# Shaping an antibody against a bulb-type lectin

The target was a bulb-type lectin domain-containing protein from the fish group Percomorphaceae. The site of interest spanned several strands and their neighboring loops, with a mix of aromatic, aliphatic and polar side chains.

Target sequence: MSKNSISTNQELRKGESLVSVNGNFKAILQEDGNFVVYKWSPIWATATNGKNPARLLLQSDSNLVLYTQDDKPVWSSGTAINADIRTMRLTLTNDGRLVVTRNGAQIWSS

Starting binder, an antibody Fv: VH: EVQLVQSGAEVKKPGESLKISCKGSGYTSTDYLIGWVRQMPGKGLEWMGIIDLDNSITRYSPSFQGQVTISADKSITTAYLQWSSLKASDTAMYYCARTSWEYIDRFPYWGQGTLVTVSS VL: DIVMTQTPLSSPVTLGQPASISCRSSQSLLDALGNQVLSWLQQRPGQPPRLLIYKASTRDSGVPDRFSGSGAGTDFTLKISRVEAEDVGVYYCMQSLELPPTFGGGTKVEIK

Residues are numbered sequentially along each chain, not by an antibody numbering scheme, and "heavy" and "light" always refer to the binder. All structures and binding effects here were computed, and only experiments could confirm them. Each candidate made one swap in the baseline, the best design up to that point.

## 1. Heavy D52Y

Heavy D52Y, in CDR-H2, weakened predicted binding. A small, negatively charged side chain became a large, neutral aromatic one. Neither design could be placed reliably on the target, so contacts could not explain the loss. The starting design remained the baseline.

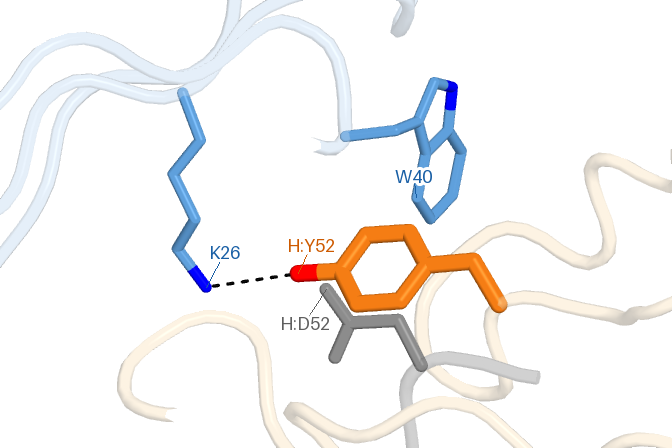
Heavy D52Y near target K26 and W40, with the old side chain in gray, the new one in orange and target residues in blue. Throughout, dashed lines are the polar contacts of just the one model drawn; the text counts only contacts that most of the models share.

## 2. Heavy I104Y

The binding prediction for heavy I104Y, in CDR-H3, was essentially no change. Trading a branched hydrocarbon for a ring with a hydroxyl left the binding geometry uncertain, and isoleucine stayed.

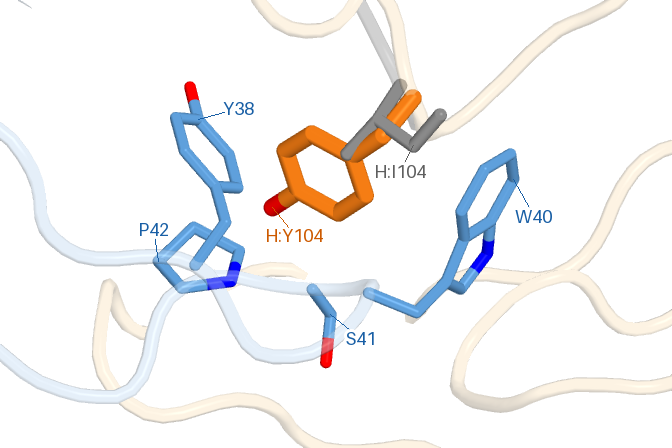
Heavy I104Y with target Y38, W40, S41 and P42.

## 3. Heavy D52W

With heavy D52W, the antibody was expected to bind less strongly. There was still no trustworthy pose, but tryptophan, like tyrosine, added bulk and removed a charge. That suggested a preference for aspartate's size, its charge or both. The swap was dropped.

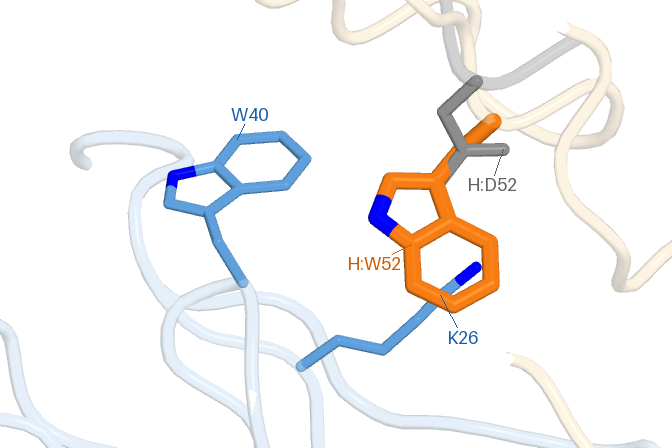
Heavy D52W with target K26 and W40.

## 4. Light A32I

Adding light A32I made predicted binding far tighter. The modelled complex now had a well-defined arrangement, in which this CDR-L1 isoleucine rested against target P42, I43 and W44.

Alanine offers only a methyl group. Isoleucine's larger, branched side chain probably covered more of this nonpolar stretch and shielded it from water. This candidate became the baseline.

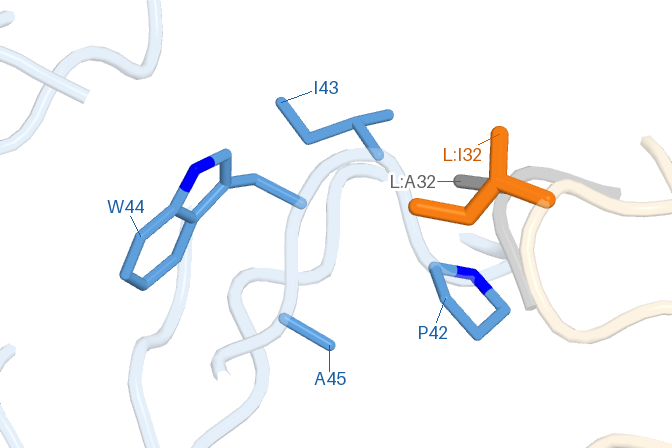
Light A32I with target P42, I43, W44 and A45.

## 5. Light P101L

Light P101L, in CDR-L3, strengthened predicted binding. Both proline and leucine lay against target W40. Elsewhere, heavy L33 gained contact with that tryptophan, while heavy R59 stopped leaning on target N24.

Leucine reaches farther than proline and frees the backbone from its ring, which may have let both chains fit better around target W40. The swap was carried forward.

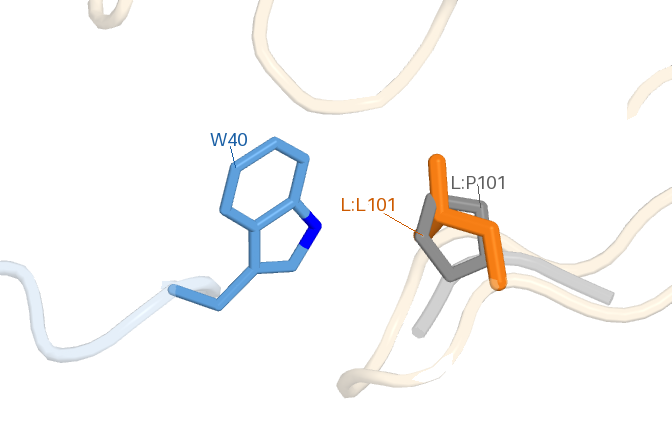
Light P101L beside target W40.

## 6. Light S96T

For light S96T, the computed verdict was about the same binding. The CDR-L3 serine hydrogen-bonded through its backbone to target W40, and threonine did so to both target W40 and S41. Main-chain bonding can plausibly tolerate such a modest side-chain change, but the added bond brought no clear benefit. Serine stayed.

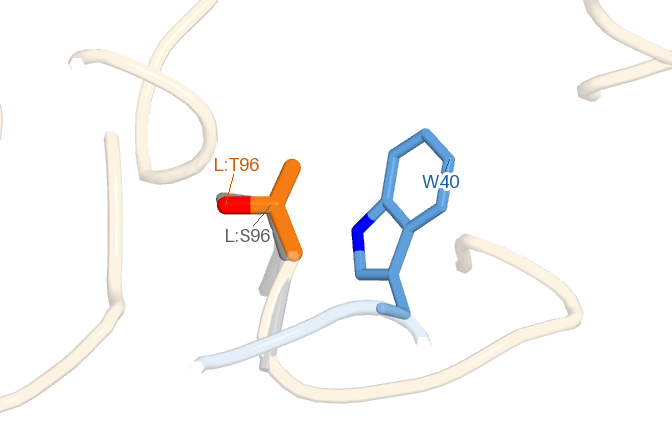
Light S96T beside target W40.

## 7. Heavy S29F

With heavy S29F, the antibody was predicted to bind more strongly. Neither residue at this CDR-H1 position made lasting contact with the target. Elsewhere, heavy R59 settled against target W40, light D31 against target P42 and light L33 against target V36, while heavy L33 eased away from target W40.

Phenylalanine may have braced its own loop and shifted the antibody's seating, though the contacts did not establish how. The swap joined the baseline.

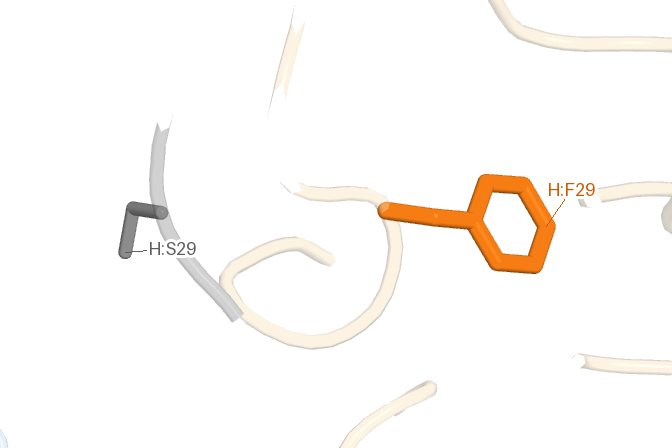
Heavy S29F, with the old binder laid onto the new pose and no target residue close enough to draw.

## 8. Heavy D54F

Introducing heavy D54F made modelled binding weaker. The CDR-H2 aspartate had formed a salt bridge with target K26, whereas phenylalanine only grazed target S2, S17 and K26. A nonpolar ring was probably a poor substitute for a charge pair on this polar patch. The baseline kept aspartate.

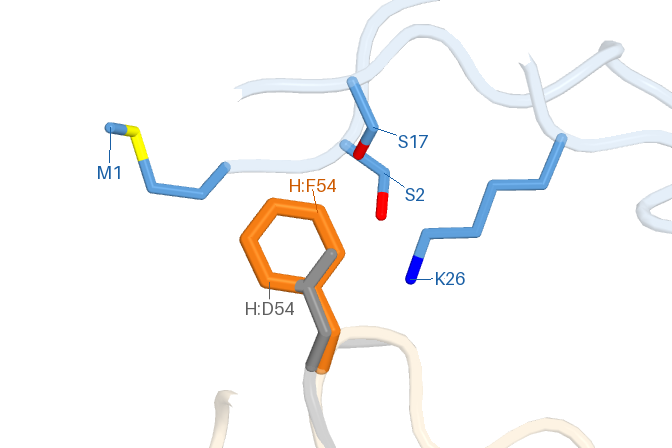
Heavy D54F with target M1, S2, S17 and K26.

## 9. Heavy N55T

Heavy N55T, in CDR-H2, left predicted binding about where it was. Asparagine had brushed target S2, V19 and K26. Threonine sat more snugly against target V19, a suitable partner for its methyl group, but heavy R59 lost its hydrogen bond to the backbone of target K39. These changes may have been minor or offsetting, and the swap was not kept.

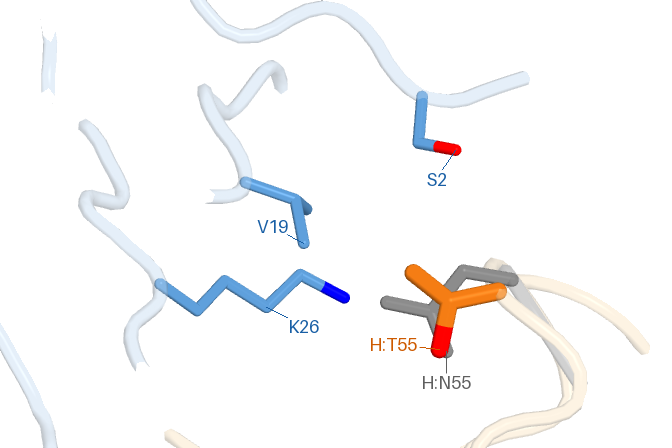
Heavy N55T with target S2, V19 and K26.

## 10. Heavy L33F

The prediction for heavy L33F, in CDR-H1, was a large loss of binding. Phenylalanine pressed against target W40, which leucine had only skimmed, and heavy R59 gained a hydrogen bond to the backbone of target N24. However, heavy D52 lost its salt bridge to target K26, heavy R59 came off target W40, and heavy W101 came off target I28.

The rigid ring seemingly made its own contact at its neighbors' expense. Leucine stayed.

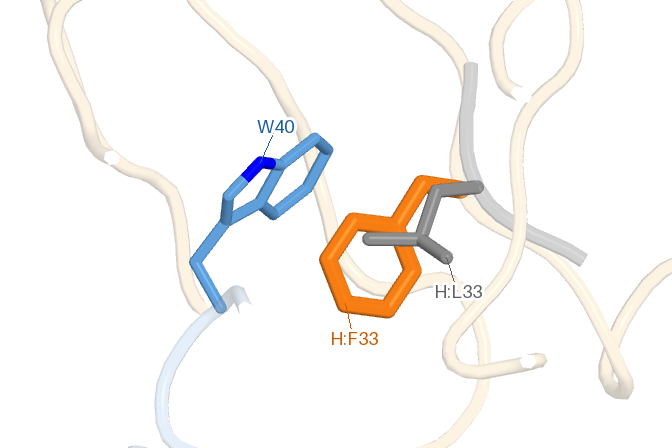
Heavy L33F beside target W40, with the old binder laid onto the new pose.

## 11. Light L101P

With proline restored by light L101P, the antibody was expected to bind less strongly. Either residue met target W40, but heavy R59 left that ring for target G23 and N24. Heavy E102 also lost its close contact with target D32 and its hydrogen bond to that residue's backbone.

As in candidate 5, leucine appeared to help through the fit of the wider interface. It remained in the baseline.

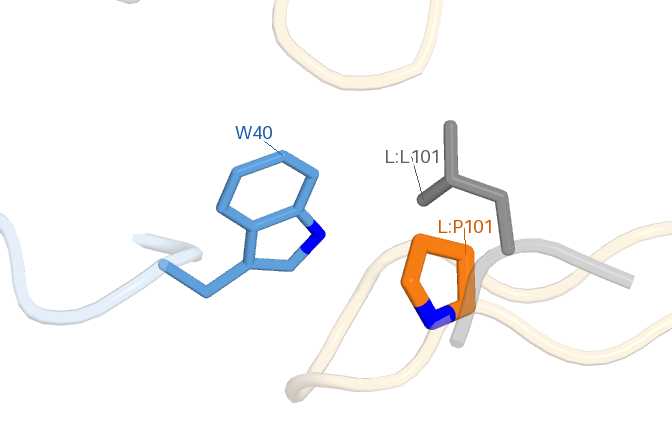
Light L101P beside target W40.

## 12. Light E98L

Adding light E98L made little difference to computed binding. Both side chains at this CDR-L3 position made only glancing contact with target W40 and S41, so leucine probably had little surface to bury. Heavy E102 gained contact with target E31, and heavy R59 lost its bond to target K39. The baseline was unchanged.

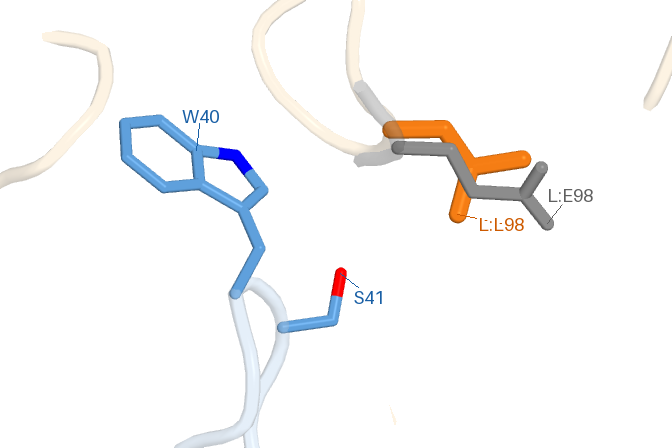
Light E98L with target W40 and S41.

## 13. Heavy R59L

Heavy R59L, in CDR-H2, sharply weakened predicted binding. Arginine had lain against target W40 and hydrogen-bonded to the backbone of target K39. Leucine preserved only the tryptophan contact.

The missing bond alone was an unlikely explanation, since candidates 9 and 12 lost it without clear harm. Arginine's reach or positive charge may also have mattered, and it was retained.

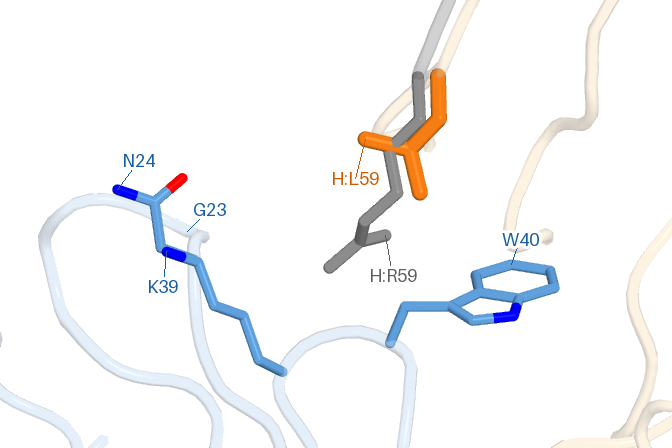
Heavy R59L with target G23, N24, K39 and W40.

## 14. Heavy D52Q

The computed result for heavy D52Q was a large drop in binding. Aspartate's salt bridge with target K26 gave way to a faint touch on target G23. Heavy R59 also lost contact with target W40, as did heavy W101 with target I28.

Glutamine is polar, but like the earlier tyrosine and tryptophan it is neutral and larger than aspartate. All three results pointed toward a short, acidic side chain here, and the baseline kept it.

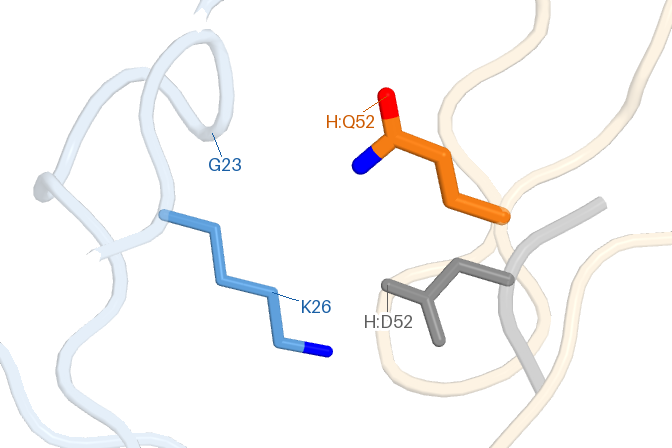
Heavy D52Q with target G23 and K26.

## 15. Light I32M

With light I32M, the antibody was predicted to bind about as strongly. Methionine covered target P42, I43 and W44 as isoleucine had, although heavy R59 lost its bond to target K39. The patch seemed to reward hydrophobic bulk without requiring a branched shape. Isoleucine stayed.

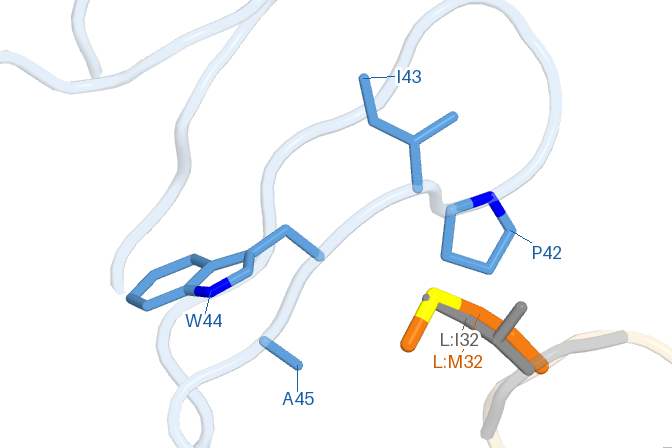
Light I32M with target P42, I43, W44 and A45.

## 16. Light E98A

Introducing light E98A left modelled binding much the same. Alanine, like glutamate, scarcely reached target W40 and S41, and the bond from heavy R59 to target K39 again disappeared. Together with the leucine result, this suggested that neither charge nor size mattered much here. The swap was not kept.

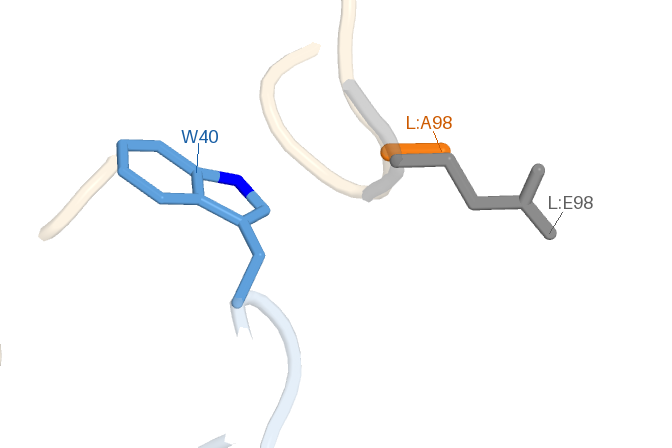
Light E98A near target W40.

## The best design

The best design was candidate 7, which combined light A32I, light P101L and heavy S29F. It had a confidently modelled interface and far better predicted binding than the start.

Final sequence: VH: EVQLVQSGAEVKKPGESLKISCKGSGYTFTDYLIGWVRQMPGKGLEWMGIIDLDNSITRYSPSFQGQVTISADKSITTAYLQWSSLKASDTAMYYCARTSWEYIDRFPYWGQGTLVTVSS VL: DIVMTQTPLSSPVTLGQPASISCRSSQSLLDILGNQVLSWLQQRPGQPPRLLIYKASTRDSGVPDRFSGSGAGTDFTLKISRVEAEDVGVYYCMQSLELPLTFGGGTKVEIK

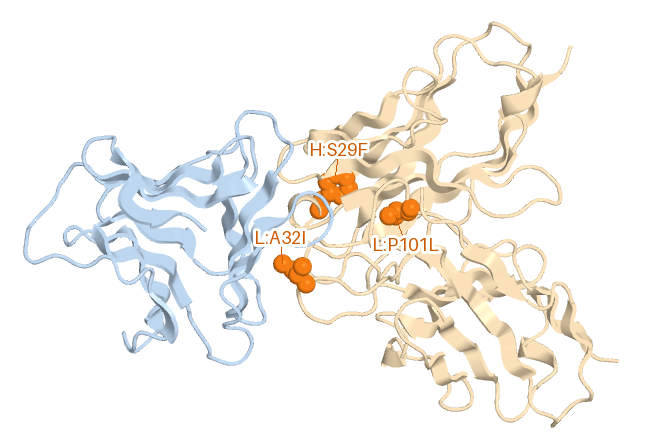
The whole final complex, with the target in pale blue, the binder in pale orange and side chains that differ from the start as orange spheres.

## What this target wants from a binder

The predictions favored a largely hydrophobic enclosure for target W40, built from heavy I50, R59, W101 and I104 and light L99 and L101. The broad ring of heavy W101 suited its further contacts with target K26, I28 and Y38. Backbone hydrogen bonds from light S96 and L97 secured target W40 and S41, while heavy E102 bonded to the backbone of target E31 and D32 despite the nearby like charge.

Along target P42, I43 and W44, they favored a sizeable nonpolar side chain at light 32, either isoleucine or methionine, flanked by light D31 and L33. Opposite target K26, they favored aspartates at heavy 52 and 54. Arginine was preferred at heavy 59, and phenylalanine at heavy 29 helped without steady contact of its own.

The predictions argued against larger, neutral replacements for those aspartates, leucine at heavy 59, proline at light 101 and phenylalanine at heavy 33. Light 96, light 98 and heavy 55 tolerated the swaps tried, but an added contact alone was no assurance of tighter predicted binding.